# Reading a minibinder interface on YbeY, mutation by mutation

Our target was endoribonuclease YbeY, from Bacillota.

Target sequence: MIYIDNRQNSITVDENLQNTIREVIDYALKEEGMKISYEVSVIFVDNETIREINRENREVDKVTDVLSFPMLEYGEGKVFKDIYEECDFEDEYFDEGNLVLGDIALSLERAEEQSKEYGHSFLREAAYLTVHSVLHLMGYDHMVDEDKIKMRKREEEILSHFDINR

Starting minibinder sequence: RVRSFRVLPIAIDGEVRLDAEVEDLAGRLRFGIFRVPVDEEKYKTPAEKQRYARQFARAHRDEYVRAILDQ

Structure prediction before any mutation:
């Protein structure tokens, strides 16, 4: 189950964007070992809103394009495939029969700015940020160089499945 | 009266911020922001606070939905 919650008016949200986001999430999760019914919520926000969410969370003030809120906890250097692929989850992890993986807040305004900066389509940027966020929900981290390289490699592998080149 | 109720719980000091969305039967989206006190002796990690906040929102669903629709 992939819920899309549009809370911004700066960027038009059409069916093509929503379908791309859903397909990217479902593919990425399956590639990362998701074998049961799941729930992911994606919230489209603007730059002001995502900055406020980031500041209130008291995390390091980061480049505010996407924020991920995983429901699962991982050990250092561990991802979903390492720990949870064959796990029987307790009922508290489920909502209406779906394993709740967490939430993604994505600034579409920032995605559009970054697409222009990087010289590729808005759809390509949105898809990339979506893969990035899904990998965070699945335990990937980019705080140290080794983990960053592992995550970036996985992002490119997943994106190569979709015909969304640069 | 409603098709869905969705929340994004955001952990903050001593509270969880709920960014909540309601979809009515006509497909219109309505939004609200709520703050839920959290017992930090009981819920220590962001993931624990988020699980608590989702359970709290589910238990108070009708109150939050009504508050959003009355805006």
């Amino acid at each position: 189950m992939i819920y899309i919650d549009n809370r911004q008016n700066s960027i038009t949200v059409d069916e093509n964007l929503q379908n791309t986001i859903r397909e990217v999430i479902d593919y990425a999760l399956k590639e990362e070992g998701m074998k049961i019914s799941y729930e992911v919520s994606v919230i489209f926000v603007d730059n002001e809103t995502i900055r406020e969410i980031n500041r209130e969370n008291r995390e390091v003030d980061k480049v505010t394009d996407v924020l991920s809120f995983p429901m699962l906890e991982y050990g250092e250097g561990k991802v979903f495939k390492d720990i949870y692929e064959e796990c029987d989850f307790e009922d508290e992890y489920f909502d209406e029969g779906n394993l709740v993986l967490g939430d993604i807040a994505l600034s579409l305004e920032r995605a559009e700015e970054q697409s222009k900066e990087y010289g590729h389509s808005f759809l390509r940027e949105a898809a990339y940020l979506t893969v990035h966020s899904v990998l965070h929900l699945m335990g990937y981290d980019h705080m140290v160089d080794e983990d960053k390289i592992k995550m970036r490699k996985r992002e490119e592998e997943i994106l190569s499945h979709f015909d969304i080149n640069r | 009266r409603v098709r869905s109720f969705r929340v994004l719980p955001i952990a903050i000091d001593g509270e969880v911020r709920l960014d909540a969305e309601v979809e009515d039967l006509a497909g219109r989206l309505r939004f609200g922001i709520f703050r839920v006190p959290v017992d930090e002796e009981k819920y220590k990690t962001p993931a624990e606070k988020q699980r608590y906040a989702r359970q709290f929102a589910r238990a108070h669903r009708d109150e939050y939905v009504r508050a959003i629709l009355d805006q």

Every structure and every verdict on binding here came from computation, with nothing measured in an experiment.

## 1. F31W

The first candidate, F31W, left predicted binding about the same. Position 31 lay on the binder's third strand, and because the starting design could not be placed reliably on the target, we had no old contacts to compare. The tryptophan rested against target R7, a familiar pairing of an aromatic ring with an arginine. That contact brought no clear advantage, so the starting design remained the parent, the sequence on which the next candidate was built.

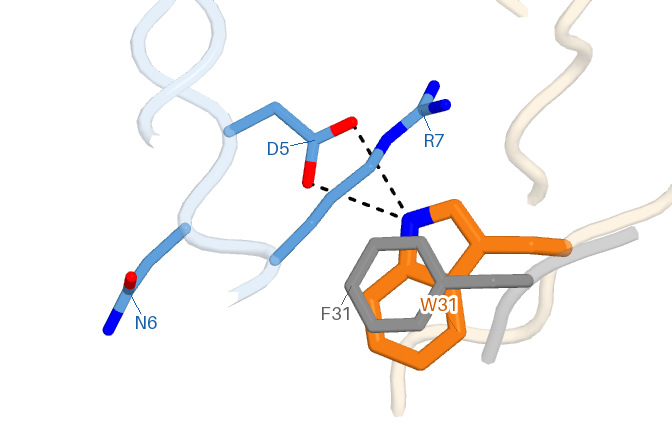
The F31W site with target D5, N6 and R7, showing the old side chain in gray, the new one in orange and target residues in blue. Each close-up shows one of several predicted models, with close polar atoms joined by dashes; the text counts only contacts that most of the models share.

## 2. F31D

At the same position, F31D was predicted to weaken binding. You might have expected an aspartate to pair with target R7, yet this candidate, like its parent, had no dependable placement. A small, charged side chain was perhaps a poor substitute for the broad face of a ring. The mutation was dropped.

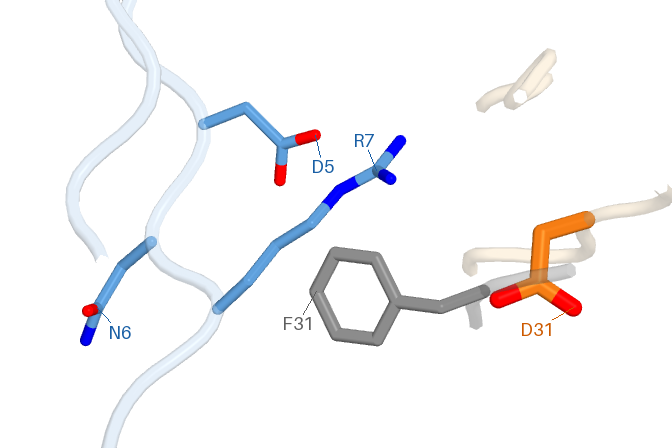
F31D in close-up, alongside target D5, N6 and R7.

## 3. A20Q

With A20Q, on the binder's second strand, predicted binding was weaker. Neither version gave a trustworthy complex, so contacts could not tell us why. Glutamine may simply have been too long or too polar for the place alanine occupied, and the parent kept its alanine.

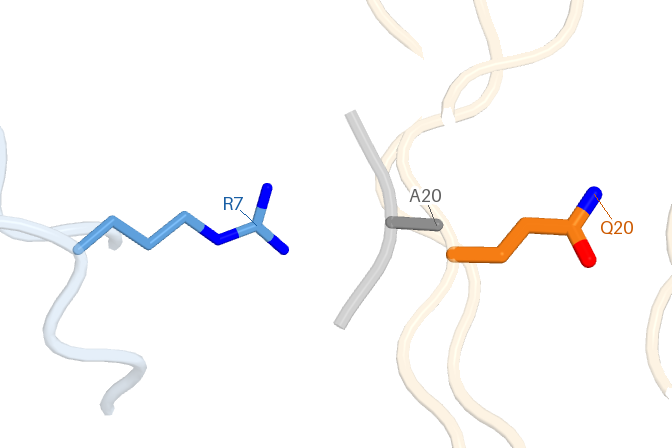
The A20Q mutation, drawn with target R7.

## 4. F31Y

Back on the third strand, F31Y was predicted to strengthen binding. Where the parent had no settled position, this candidate docked with its tyrosine lying against target R7.

Tryptophan had reached the same arginine without a benefit, and phenylalanine was aromatic too, so a ring alone seemed insufficient. One reading was that tyrosine's moderate size and polar hydroxyl together suited this charged patch. The F31Y candidate became the parent.

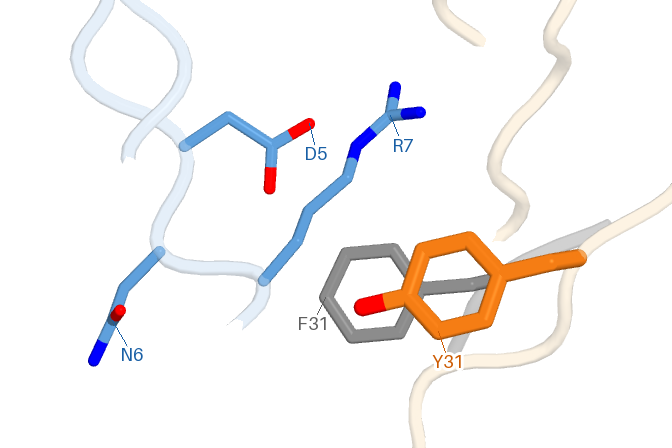
A view of F31Y with target D5, N6 and R7.

## 5. P9V/R17M

The pair P9V/R17M made predicted binding much weaker. In the parent, binder P9 on the first strand sat against target M71. Binder R17, on the second strand, formed salt bridges with E52 and E56 on a target helix and also leaned on E56.

After the mutations, the complex could no longer be modelled reliably. Methionine kept much of arginine's length but none of its charge, which was a plausible cost beside those glutamates. Valine might also have altered the strand's local shape, however, and we could not divide the blame. Neither mutation was kept.

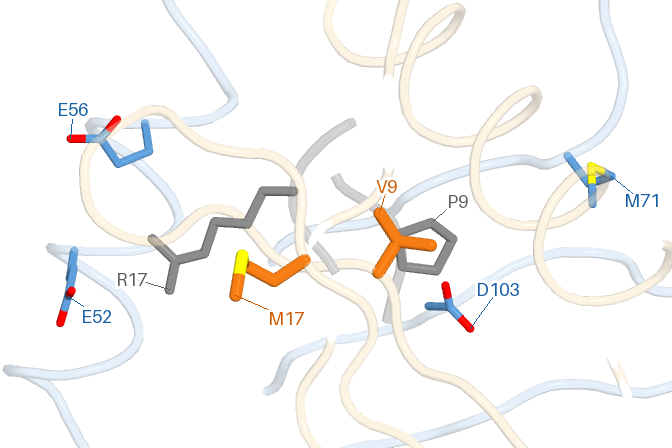
P9V/R17M shown with target E52, E56, M71 and D103.

## 6. D19S

Predicted binding weakened with D19S, on the second strand. The parent's aspartate only grazed target R7 and I53, yet with serine the binder's placement became uncertain. Such light contacts hardly explained the result, although attraction between the aspartate and the target arginine could have acted without close packing. Binder D19 stayed.

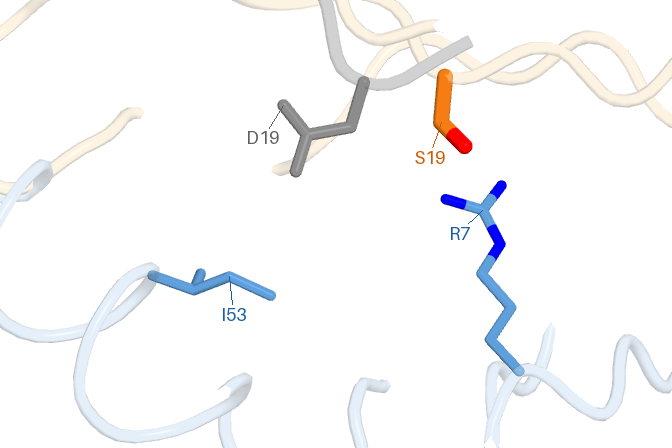
D19S laid onto the parent's pose, with target R7 and I53.

## 7. Q50W

Moving to the binder's helix, Q50W was predicted to weaken binding. The glutamine had hydrogen-bonded to the backbone of target P70 while nestling against target M71, whereas the tryptophan candidate found no convincing pose. A hydrogen bond to backbone demands a particular reach and angle, which a bulky, rigid ring probably could not reproduce. The parent was unchanged.

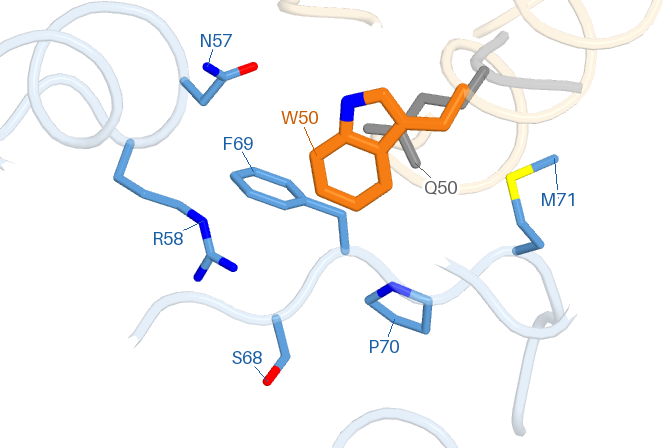
Q50W among target N57, R58, S68, F69, P70 and M71.

## 8. D19Y

The next candidate, D19Y, gave far weaker predicted binding. The aspartate's glancing contacts with target R7 and I53 gave way to a complex too uncertain to interpret. Serine and tyrosine had both removed the negative charge, suggesting that it mattered, and tyrosine's bulk may have added a further penalty. This candidate was also set aside.

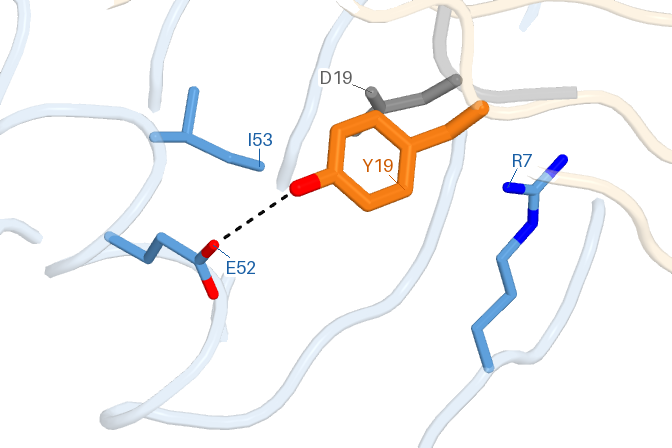
The D19Y site, with target R7, E52 and I53.

## 9. D13P

In the loop between the binder's first and second strands, D13P strengthened predicted binding. The aspartate had made a salt bridge with target R58, while the proline merely brushed target E56 and E59.

On contacts alone, you would probably have guessed the opposite. Proline restricts the backbone, so it may have held the loop in a useful shape, and removing a negative charge near those target glutamates may also have helped. D13P joined F31Y in the parent.

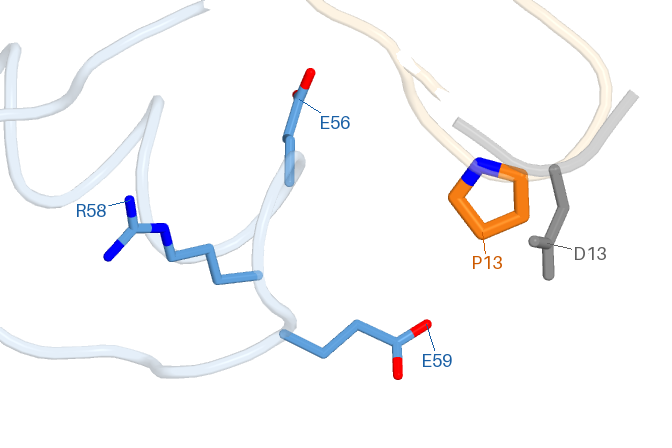
D13P in close-up, with target E56, R58 and E59.

## 10. I10V/A47S

Together, I10V/A47S were predicted to weaken binding greatly. Binder I10, on the first strand, had fitted against target I53, N57 and F69, and binder A47, in the helix, against target M71 and E73. The candidate had no reliable docking arrangement.

Both mutations looked mild on paper: valine removed a carbon, and serine added a hydroxyl. The first could have loosened a largely hydrophobic contact, and the second could have put a polar group in a snug spot, but their effects were not separated. Both were discarded.

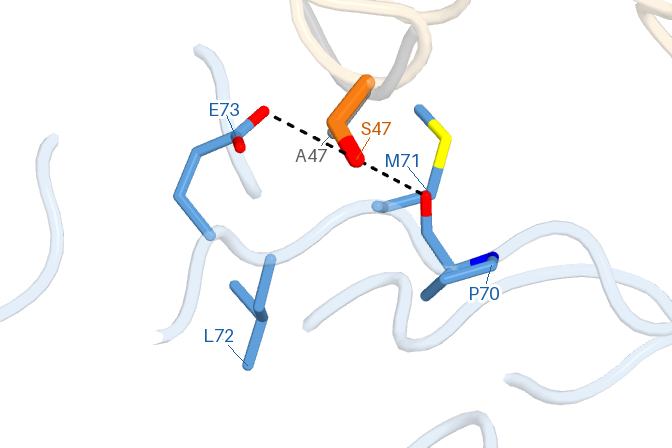
The A47S mutation beside target P70, M71, L72 and E73.

## 11. I10W

With I10W alone, predicted binding was far weaker. The isoleucine's fit against target I53, N57 and F69 was replaced by no credible pose at all. Tryptophan offered plenty of hydrophobic surface, so the likelier trouble was its size and shape. The parent retained I10.

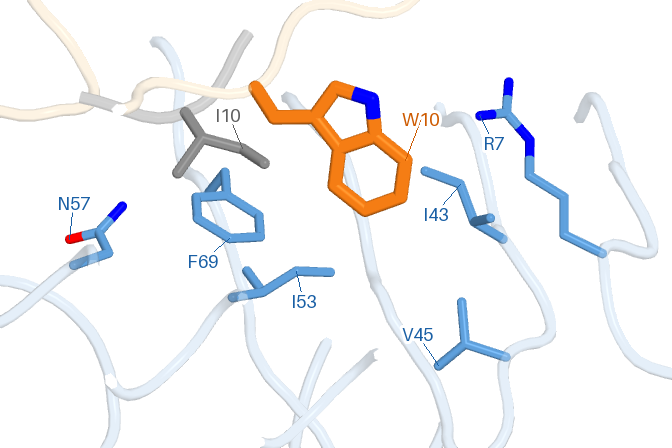
I10W drawn with target R7, I43, V45, I53, N57 and F69.

## 12. E21R/E48A

Predicted binding was stronger for E21R/E48A. On the second strand, binder E21 had sat close to target D5, negative beside negative. The arginine instead lay against D5 and formed a salt bridge with it. In the helix, binder E48 had only skimmed target E73, whereas A48 hydrogen-bonded to that residue through its own backbone. Binder Y31 also gained a hydrogen bond to target D5.

Turning repulsion into attraction was an appealing explanation, but each mutation removed an acid near a target acid, and the credit belonged to the pair. Both were carried forward.

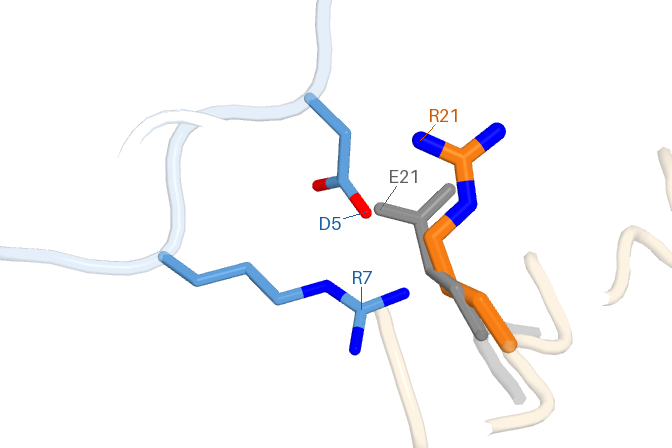
A close view of E21R with target D5 and R7.

## 13. R6L/Q50F

R6L/Q50F caused a large drop in predicted binding. On the first strand, binder R6 had rested on target Y3, with a salt bridge to target E39 and a hydrogen bond to target S41. Leucine preserved only the Y3 contact. At binder position 50, phenylalanine touched target F69 and M71 but gave up glutamine's hydrogen bond to the target P70 backbone.

The changes spread further: binder I10 lost contact with target F69, and binder I12 and R35 lost their packing and salt bridge, respectively, with target E56. Hydrophobic contact apparently could not replace the polar interactions, though either mutation might have dominated. Neither was retained.

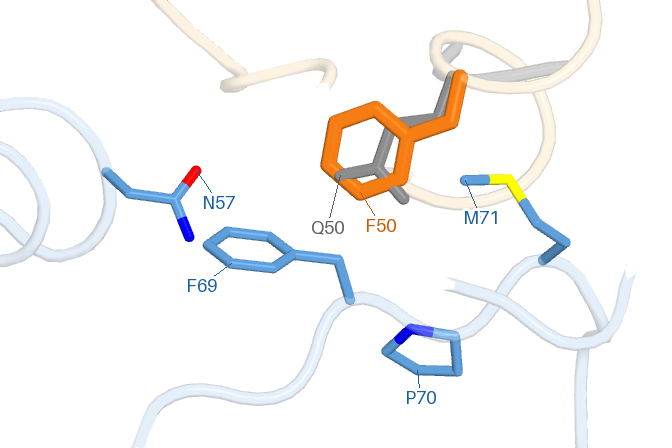
Q50F shown with target N57, F69, P70 and M71.

## 14. R35D

Reversing a charge on the third strand, R35D was predicted to weaken binding. The arginine had formed a salt bridge with target E56, while the aspartate made no lasting contact and was presumably unwelcome near that acidic helix.

Elsewhere, binder R17 gained packing against target E56 but lost its salt bridge to target E52. Binder D19 gained a salt bridge to target R7, and binder I10 lost its contact with target I53. The gains evidently did not compensate, and the parent kept R35.

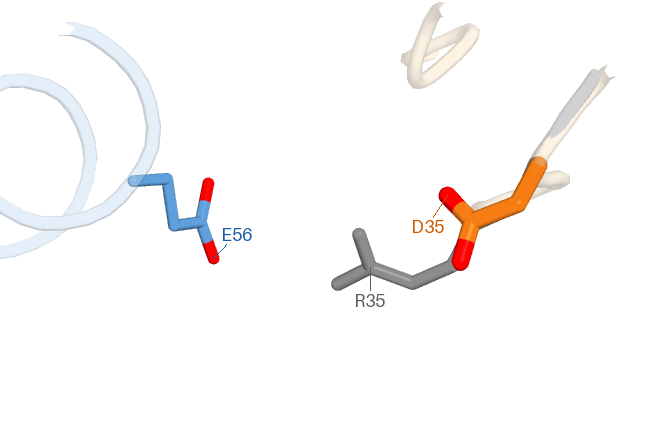
The R35D site and target E56.

## 15. E15G

E15G, on the second strand, made predicted binding far stronger. Neither the glutamate nor the glycine held a steady contact with the target, so there was no direct explanation. Elsewhere, binder P13 settled against target E59 and binder Y31 against target D5, while binder R6 lost its hydrogen bond to target S41.

Glycine can adopt backbone angles that other residues find difficult, and it may have eased the turn containing binder P13. Shedding a negative charge could also have helped against this acidic surface. This candidate became the parent.

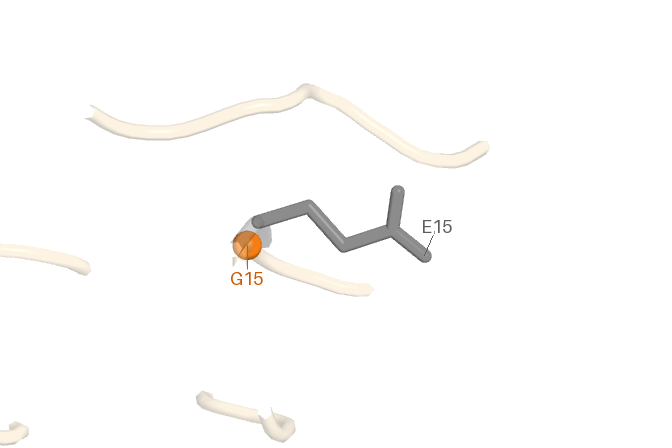
E15G in close-up, with no target residue near enough to be drawn.

## 16. I10V/P13A

For I10V/P13A, predicted binding was weaker. Valine still reached target I53, N57 and F69, but alanine scarcely met target E59, where proline had rested. Binder Y31 lost both its hydrogen bond and its packing with target D5, and binder A47 lost contact with target E73. In return, binder R6 regained its hydrogen bond to target S41, and binder Q50 picked up target F69.

A looser loop, a smaller side chain at position 10, or both could have shifted the binder. I10V was never tested alone, so its share remained unknown. The parent stood.

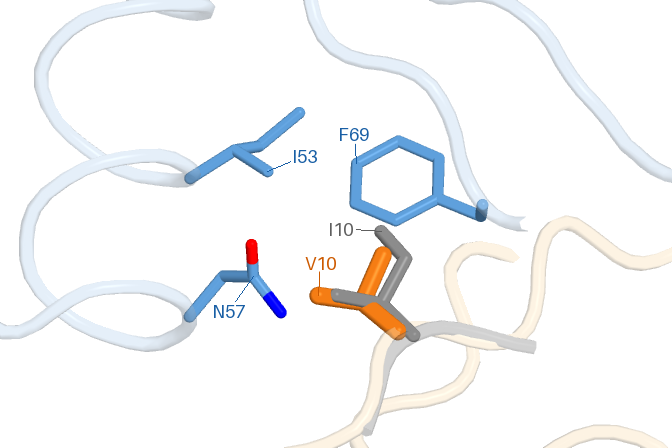
I10V alongside target I53, N57 and F69.

## The final design and what YbeY asked of it

The best design overall was candidate 15, carrying D13P/E15G/E21R/F31Y/E48A. Its predicted binding was far stronger than that of the start, and its interface was modelled with confidence.

Final sequence: RVRSFRVLPIAIPGGVRLDARVEDLAGRLRYGIFRVPVDEEKYKTPAAKQRYARQFARAHRDEYVRAILDQ

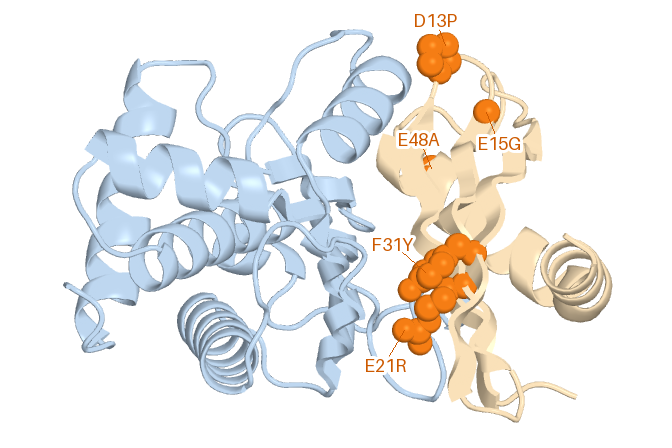
The whole final complex, with the target in pale blue, the binder in pale orange and side chains that differ from the start as orange spheres.

So what did the predictions favor? Along the binder's first strand, they favored hydrophobic side chains of moderate size: L8 against target I43, F69 and D103, P9 against target M71, and I10 against target I53, N57 and F69. Just beyond, proline at 13 and glycine at 15 were preferred to acids, possibly for both shape and charge.

Around that patch, binder arginines met target acids. R6 paired with target E39, R17 with target E52 and E56, R21 with target D5, and R35 with target E56. In the helix, binder R51, R54 and R58 together engaged target E39, E73, E92 and D95, although no mutation tested them. Target R7 called for different partners, an aspartate at binder position 19 and a tyrosine at 31, the latter also hydrogen-bonding to target D5. Near target M71, the favored binder had a small alanine at 47 and a glutamine at 50 that could bond to the target backbone.

The predictions argued against bulky aromatics at binder positions 10, 19 and 50, against acids at 31 and 35, and against combinations that traded salt bridges and hydrogen bonds for hydrophobic surface alone.